# Reading the face of a small Ig domain

What stands out on this target? A single arginine, long and positively charged, rises from a strand among smaller and mostly polar neighbors. It belongs to a bacterial Ig domain-containing protein from Streptomyces, and the binder facing it is a minibinder of 64 residues built from helices and loops. The structures and the effects on binding described here all come from a structure prediction model and its scoring of the interface; none has been measured.

Target sequence: MAAGAVSVALLSAGSAGAFAASPTLSPKPTMTHSATSKPASITVKAHPTTVKAGEKVRFTGHTMGIRTGASVVLQQEKNGAWHNLHVRAAVKKANAFSLTDRPTAKGTQHFRVSHGSTHSPTVNVTVQ

Starting binder sequence: SPADFEPEAYLRALAADPEISADEAAEMVEVTMRELRRRGYSERQVARFRRLADRYLERKRRAA

Predicted complex (target, then binder):
Amino acid sequence: MAAGAVSVALLSAGSAGAFAASPTLSPKPTMTHSATSKPASITVKAHPTTVKAGEKVRFTGHTMGIRTGASVVLQQEKNGAWHNLHVRAAVKKANAFSLTDRPTAKGTQHFRVSHGSTHSPTVNVTVQ
Amino acid sequence: SPADFEPEAYLRALAADPEISADEAAEMVEVTMRELRRRGYSERQVARFRRLADRYLERKRRAA
């Protein structure tokens, strides 16, 4: 059995040192299909963060590096895995989005917003 | 590029949203600043964003 596992010993050089030529923040869009681009990201907040079961929660935020009109989806963590909630919105002009849900399962519920492989940080909503 | 982040357009939309309080908008501005730093934008760039954001947050607080 000749299955070679090659382990690359990653030196501990924390990638913060990859800053030799920092680009400036462009006031113009730079996320065209070019040789240089920044990775996509999603931020989100819940409004409010505590509700009674069935009450409305708004999830709003913005994207970076995701086109206007692209779809974002609300996800919820259950049993250690993330599931789509069939709650979607288009990214509007100005990179903004808004999603609404009415969670019913009591307790602290974990949500995030996703587009493909890009995910927001987890947002918690307490459902009473 | 159609998928770019436009800081002033974002701040204008955030400030105009009647369902977001000024305090909530300020929290979102702080989150955005941390994200800009994480993505490698310079402190000069983040400071420019903060200065613009402060003007929109001030207007939002006055309108409340």

Where does the binder sit at the outset? The arginine is the target's Arg58, and the binder's Asp17 and Glu19 both form salt bridges with it. Nearby, the binder's helix 2 runs across target strands that include Thr43, Lys45, His47 and Met64, while its N-terminal loop places Phe5 against His62, Met64 and Asn95. Each design below is compared with the template, meaning the best version so far.

## The middle of helix 2 and the loop before it

What does the substitution valine 31 to asparagine do, in the middle of the binder's helix 2? It is inferior by the score, so the template stays as it is. In the template, Val31 rests against the target's Thr43. With asparagine the model gives no pose it is sure of, so no new contact can be read. A likely reason is polarity: asparagine is close to valine in size but lacks its nonpolar surface.

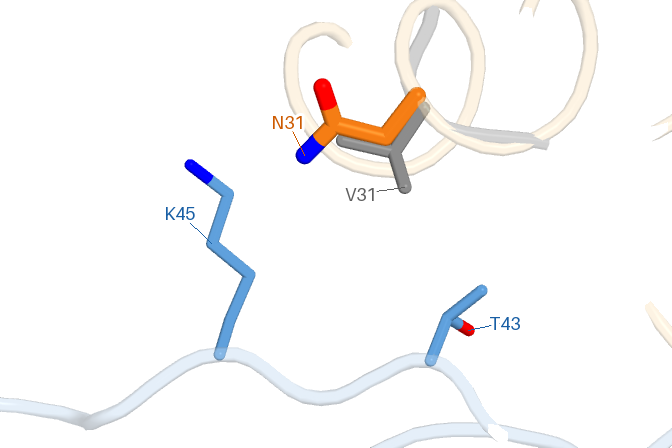
Close-up of valine 31 to asparagine, laid onto the earlier design's pose, with target residues Thr43 and Lys45. Only one of the repeated predictions is pictured each time, with dashes for its possible hydrogen bonds; the discussion ignores those that don't recur across predictions.

What if two substitutions arrive together, glutamic acid 19 to lysine in the loop before helix 2 and glutamine 45 to isoleucine in helix 3? The pair is predicted to be advantageous, and both changes enter the template. Glu19 had a salt bridge with the target's Arg58. Lys19 loses it but still lies against Arg58, and its backbone now hydrogen-bonds to that residue. Position 45 has no steady target contact before or after. The pose also shifts: the binder's Tyr10 reaches Ala96 but loses its hydrogen bond to His62, while Met28 gains His47 and Val31 gains Lys45. The contacts do not show why losing a salt bridge should pay, and the credit cannot be divided between the two changes.

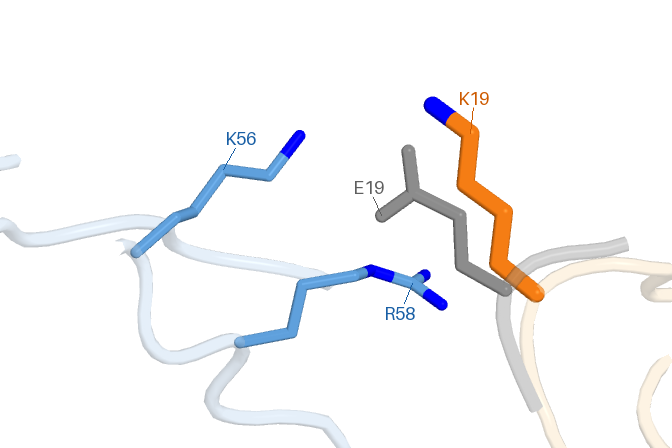
Close-up of glutamic acid 19 to lysine, with target residues Lys56 and Arg58.

## The far end of helix 2

How does leucine 36 to phenylalanine fare, near the end of the binder's helix 2? It is superior by the score, and the template now carries Phe36. Both side chains pack against the target's Met64, so the partner is unchanged even though the pose shifts a little. The gain probably reflects size, since an aromatic ring offers methionine a broader nonpolar surface than leucine does.

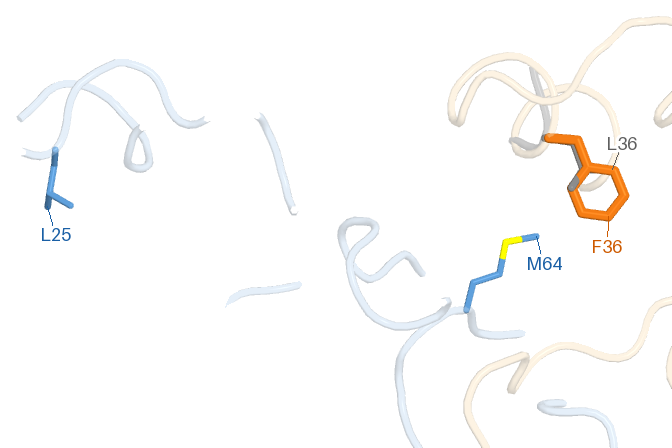
Close-up of leucine 36 to phenylalanine, with target residues Leu25 and Met64.

Can arginine 39 to lysine, one helical turn further along, keep the same role? The design is predicted to be damaging, though not drastically, and Arg39 remains. Lysine preserves much: it still touches the target's Lys38 and Met64, and its side chain still hydrogen-bonds to the backbone of Pro39. What disappears is the hydrogen bond to Ser41. Both residues are positively charged, so charge alone does not seem to be enough here; arginine can form more hydrogen bonds at once.

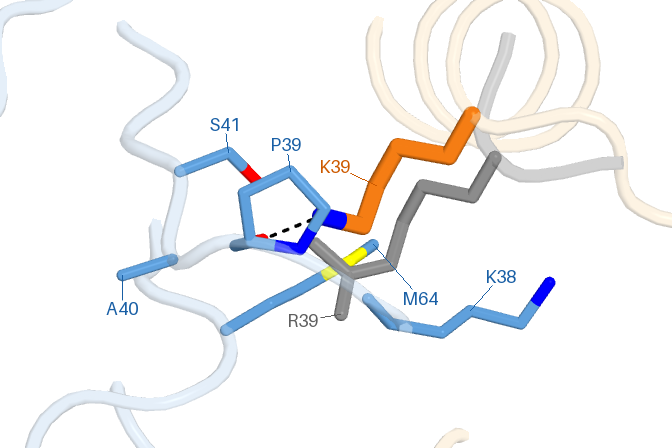
Close-up of arginine 39 to lysine, with target residues Lys38, Pro39, Ala40, Ser41 and Met64.

## Phenylalanine 5 in the N-terminal loop

What follows from phenylalanine 5 to leucine, in the loop ahead of helix 1? The substitution is predicted to be severely damaging, and the template keeps Phe5. That ring touches three target residues, His62, Met64 and Asn95. For Leu5 the model offers no trustworthy placement. Leucine is nonpolar too, so the loss may lie in the missing aromatic ring and its larger surface.

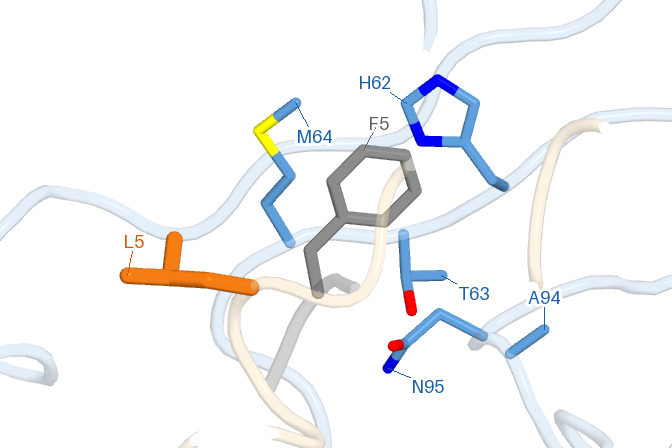
Close-up of phenylalanine 5 to leucine, laid onto the earlier design's pose, with target residues His62, Thr63, Met64, Ala94 and Asn95.

Then what about phenylalanine 5 to tryptophan, which keeps an aromatic side chain at that spot? By the score this design is far inferior, and it is not carried forward. Again the model settles on no dependable pose, so the contacts with His62, Met64 and Asn95 cannot be counted on. Tryptophan is aromatic but bulkier, which suggests that size matters here as well as aromaticity.

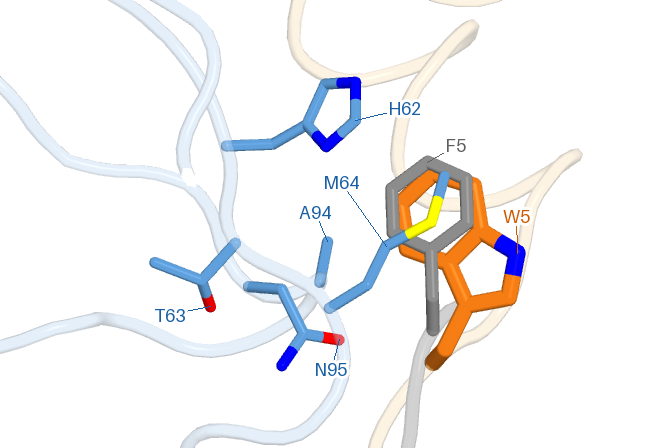
Close-up of phenylalanine 5 to tryptophan, laid onto the earlier design's pose, with target residues His62, Thr63, Met64, Ala94 and Asn95.

## From Arg58 across to Pro39 and His62

How does the binder respond to lysine 19 to tyrosine in the loop together with methionine 28 to glutamine in helix 2? The combination is far inferior by the score, and neither change is kept. In the template, Lys19 lies along the target's Arg58 and hydrogen-bonds to it through its backbone, while Met28 packs against Lys45, His47 and Thr60. Neither replacement has a pose the model trusts. Glutamine is more polar than methionine, which may suit those packing contacts poorly, but this design cannot say which substitution does the harm.

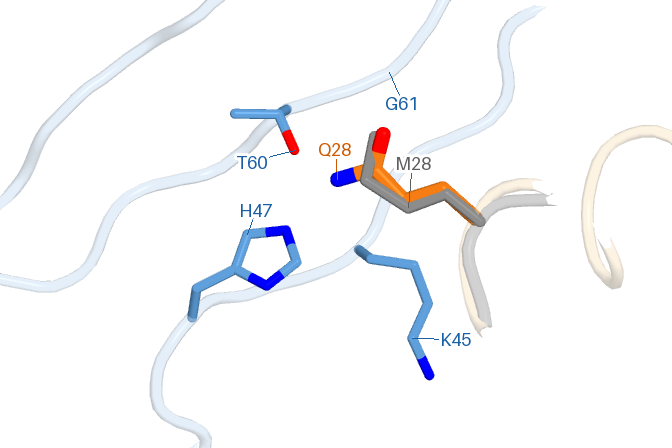
Close-up of methionine 28 to glutamine, laid onto the earlier design's pose, with target residues Lys45, His47, Thr60 and Gly61.

Does arginine 39 to tyrosine, back at the end of helix 2, do the job another way? The prediction is strongly unfavorable, and the template holds on to arginine. Arg39 touches the target's Lys38 and Met64 and hydrogen-bonds to Ser41 and to the backbone of Pro39. Tyr39 has no confident placement to compare. Tyrosine lacks the positive charge and has fewer hydrogen-bonding groups, a plausible reason for the drop.

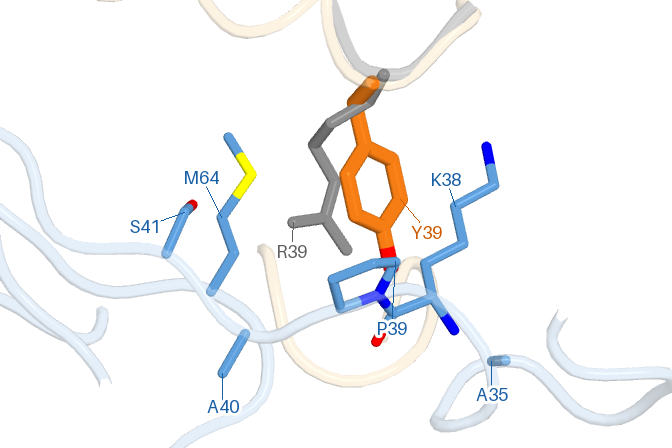
Close-up of arginine 39 to tyrosine, laid onto the earlier design's pose, with target residues Ala35, Lys38, Pro39, Ala40, Ser41 and Met64.

What does tyrosine 10 to leucine change, on the binder's helix 1? This substitution is predicted to be highly damaging, so Tyr10 stays. The tyrosine packs on the target's His62 and Ala96; the leucine keeps His62 and loses Ala96. Elsewhere the pose moves, with the binder's Pro7 now meeting the target's Met31, and Met28 trading Thr60 for His62. Leucine is smaller and has no aromatic ring, which probably leaves this patch less well covered.

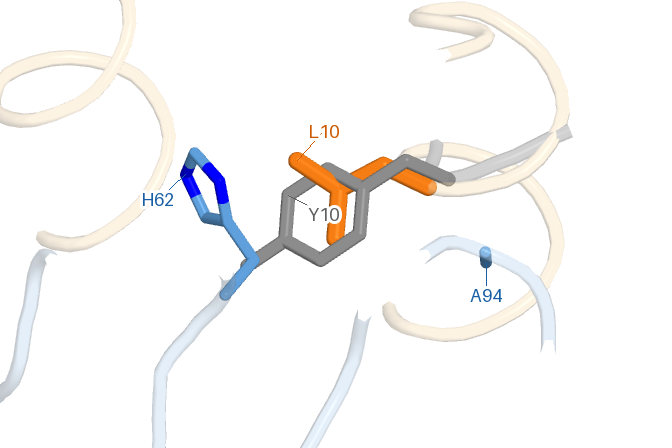
Close-up of tyrosine 10 to leucine, with the old binder laid onto the new pose and target residues His62 and Ala94.

## Position 24, facing His47

What comes of glutamic acid 24 to histidine, near the start of helix 2? The design is far superior by the score, and His24 joins the template. Glu24 packed on the target's His47 and formed a salt bridge with Arg58. His24 gives up the salt bridge, but its side chain hydrogen-bonds to the backbone of Lys45 and it packs against Lys45, His47, Arg58 and Thr60. The binder's Glu27 also gains a hydrogen bond to His47, and Met28 reaches Val44. The aromatic ring's broader contact probably outweighs the lost charge pairing.

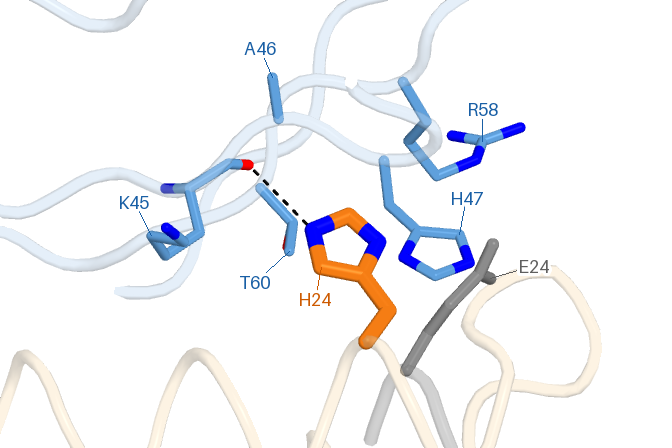
Close-up of glutamic acid 24 to histidine, with target residues Lys45, Ala46, His47, Arg58 and Thr60.

And histidine 24 to serine, at the same position? It is predicted to be very damaging, and the histidine remains. Ser24 makes only marginal contact with the target's His47; the hydrogen bond to the backbone of Lys45 and the packing on Lys45, Arg58 and Thr60 are gone. Around it, the binder's Tyr10 loses Gly61, Ile20 loses Thr60 and Glu27 loses its hydrogen bond to His47. New contacts between the binder's Ala3 and the target's Gly65 do not make up for this. Serine is probably too small to fill the space.

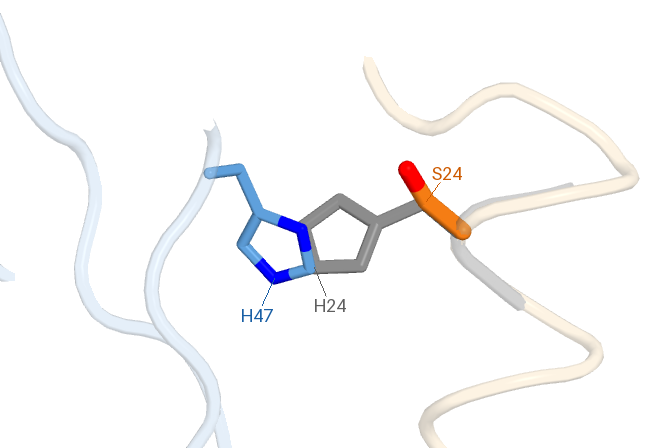
Close-up of histidine 24 to serine, with the old binder laid onto the new pose and target residue His47.

Would histidine 24 to aspartic acid, with its negative charge, fit among these basic target residues? The score places it far below the template, which does not change. Asp24 does hydrogen-bond to and pack on the target's His47, yet it loses Lys45, Arg58 and Thr60. Glu27 again loses its hydrogen bond to His47, and Met28 loses Val44. Aspartic acid is short and has no ring, so its charge seems unable to replace the histidine's wide contact.

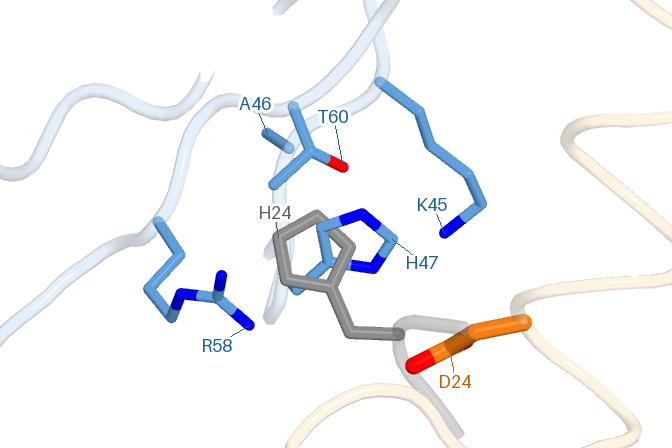
Close-up of histidine 24 to aspartic acid, with target residues Lys45, Ala46, His47, Arg58 and Thr60.

## The Arg58 loop, helix 1 and position 24 once more

What does lysine 19 to phenylalanine do in the loop, this time with no other change? On its own it is predicted to be severely damaging, and Lys19 is retained. The template's lysine packs along the target's Arg58, with a backbone hydrogen bond to the same residue. Phe19 has no reliable pose. Exchanging a charged, flexible chain for a nonpolar ring may simply suit this polar spot badly.

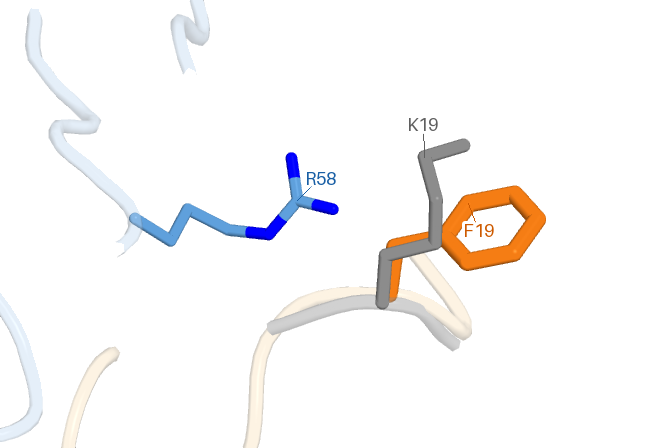
Close-up of lysine 19 to phenylalanine, laid onto the earlier design's pose, with target residue Arg58.

What if proline 7 to aspartic acid, on helix 1, is joined by lysine 19 to serine in the loop? Together they are far inferior by the score, and the template is unchanged. Pro7 has no steady contact with the target, whereas Lys19 has its contacts with Arg58. Neither new residue is placed with confidence. Serine is much shorter than lysine and uncharged, but with two substitutions at once the blame cannot be assigned.

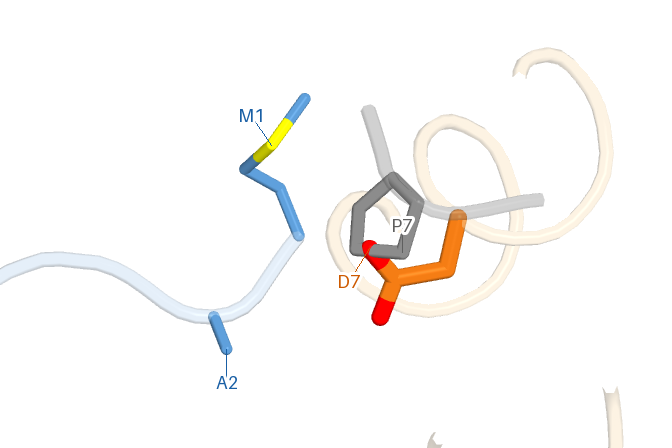
Close-up of proline 7 to aspartic acid, laid onto the earlier design's pose, with target residues Met1 and Ala2.

How do histidine 24 to glutamic acid and methionine 33 to arginine, both on helix 2, perform as a pair? The design is predicted to be strongly damaging, and both original residues stay. Glu24 packs only on the target's His47, without the histidine's contacts to Lys45, Arg58 and Thr60. The binder's Glu27 swaps its hydrogen bond to His47 for a salt bridge with Lys45. Position 33 has no steady target contact either way. The losses at position 24 fit the result, although the part played by Arg33 is not isolated.

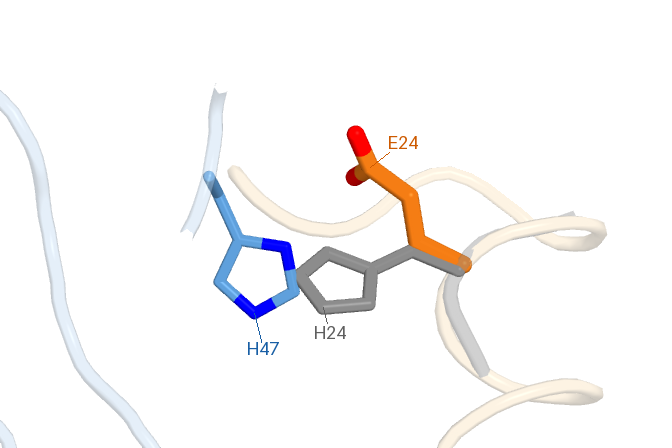
Close-up of histidine 24 to glutamic acid, with the old binder laid onto the new pose and target residue His47.

And proline 7 to aspartic acid alone? It too is far inferior by the score, so Pro7 stays. This single substitution is enough to bring a large predicted loss, while the effect of serine at position 19 remains unknown. Since Pro7 makes no steady contact with the target and Asp7 has no confident pose, the contacts do not explain the result.

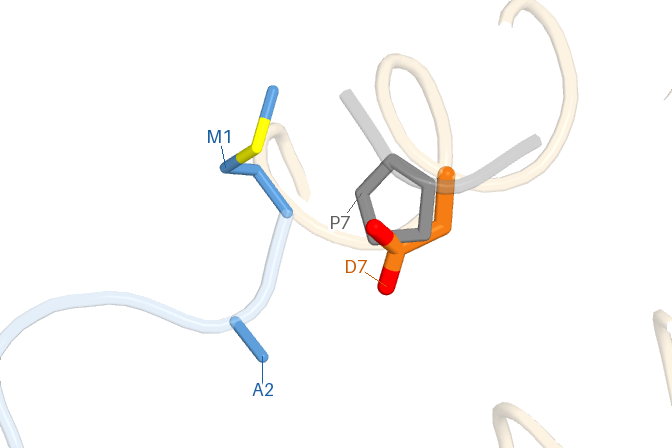
Close-up of proline 7 to aspartic acid, laid onto the earlier design's pose, with target residues Met1 and Ala2.

What happens when glutamic acid 6 to phenylalanine, in the N-terminal loop, is combined with tyrosine 10 to tryptophan on helix 1? The pair is predicted to be very damaging, and neither is adopted. Glu6 has no steady target contact in the template. Tyr10 packs on the target's Gly61, His62 and Ala96, and its side chain hydrogen-bonds to the backbone of Gly61. Neither new side chain has a dependable placement. Tryptophan's extra bulk may be a problem, but the two effects cannot be separated.

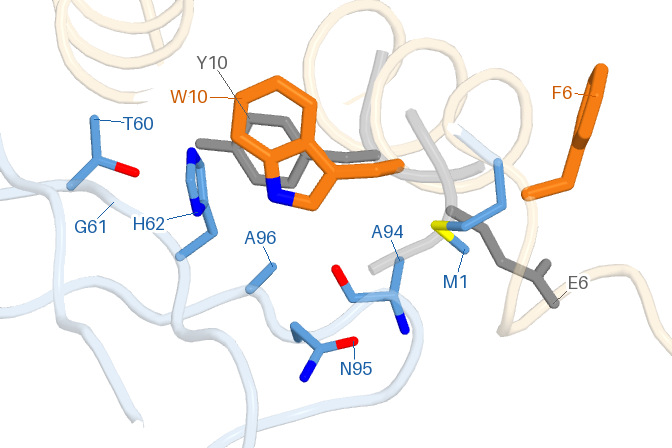
Close-up of tyrosine 10 to tryptophan and glutamic acid 6 to phenylalanine, laid onto the earlier design's pose, with target residues Met1, Thr60, Gly61, His62, Ala94, Asn95 and Ala96.

## Charged side chains along helix 2

What does arginine 39 to aspartic acid do at the end of helix 2? The substitution is predicted to be severely damaging, and arginine is kept. Arg39 hydrogen-bonds to the target's Ser41 and to the backbone of Pro39, and packs on Met64. Asp39 has no pose to rely on. It is shorter and carries the opposite charge, so it probably cannot take over those contacts.

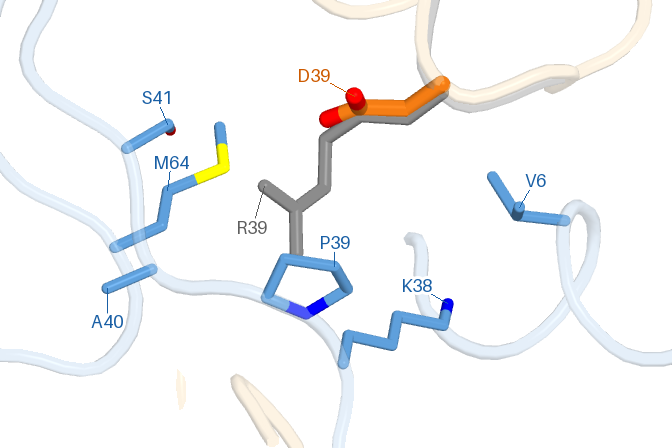
Close-up of arginine 39 to aspartic acid, laid onto the earlier design's pose, with target residues Val6, Lys38, Pro39, Ala40, Ser41 and Met64.

Is glutamic acid 27 to aspartic acid, a shortening by one carbon, any different? It is predicted to be tolerated, scoring about level with the template, which is left as it was. Asp27 still packs on the target's Lys45 but loses the hydrogen bond to His47. In return, the binder's His24 touches Ala46 and Met28 touches Thr43. The shared negative charge may be what keeps the two so close.

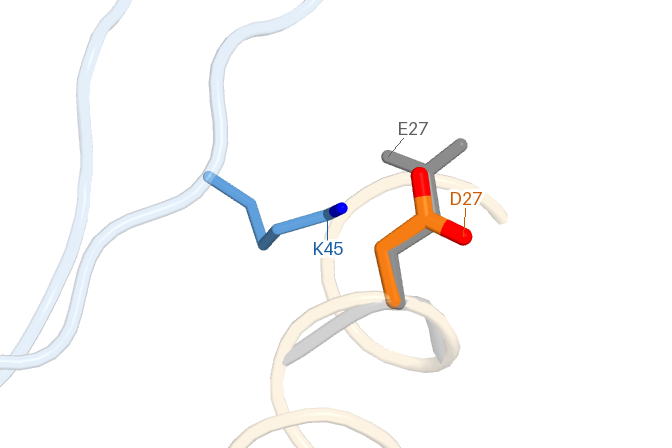
Close-up of glutamic acid 27 to aspartic acid, with the old binder laid onto the new pose and target residue Lys45.

Which design stands at the end? It is the template with Lys19, His24, Phe36 and Ile45, and it is far superior to the starting binder by the score, with a confidently predicted interface.

Final binder sequence: SPADFEPEAYLRALAADPKISADHAAEMVEVTMREFRRRGYSERIVARFRRLADRYLERKRRAA

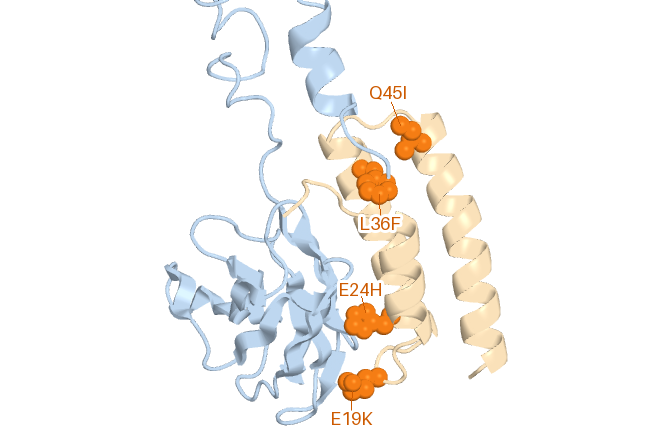
The whole final complex, with the target in pale blue, the binder in pale orange and the side chains that differ from the start as orange spheres.

## What this target wants from a binder

Which positions carry the interface, and what do they need? The predictions favor a histidine at binder position 24, where a ring can cover Lys45, His47, Arg58 and Thr60; serine and aspartic acid fall far short, and so does glutamic acid. They favor phenylalanine at position 5, against His62, Met64 and Asn95, with leucine and tryptophan both much worse. At position 36, phenylalanine is preferred to leucine against Met64. Position 39 calls for arginine: lysine loses some ground, tyrosine and aspartic acid a great deal.

Where is the advice less certain? Tyrosine at position 10 is clearly preferred to leucine, but tryptophan appears only beside another change. Lysine suits position 19 beside Arg58, though its advantage over glutamic acid is shared with Ile45; phenylalanine there is predicted to be very poor, while tyrosine and serine are tested only in pairs. Valine is favored over asparagine at position 31, and methionine 28 is best kept, since glutamine is seen only in a failing pair. Position 27 accepts either acid.

What should be avoided? The predictions speak against trading the rings at positions 5, 10 and 24 for small or aliphatic side chains, and against replacing Arg39. They also warn against assuming that a residue without target contacts is free to change, as Pro7 shows.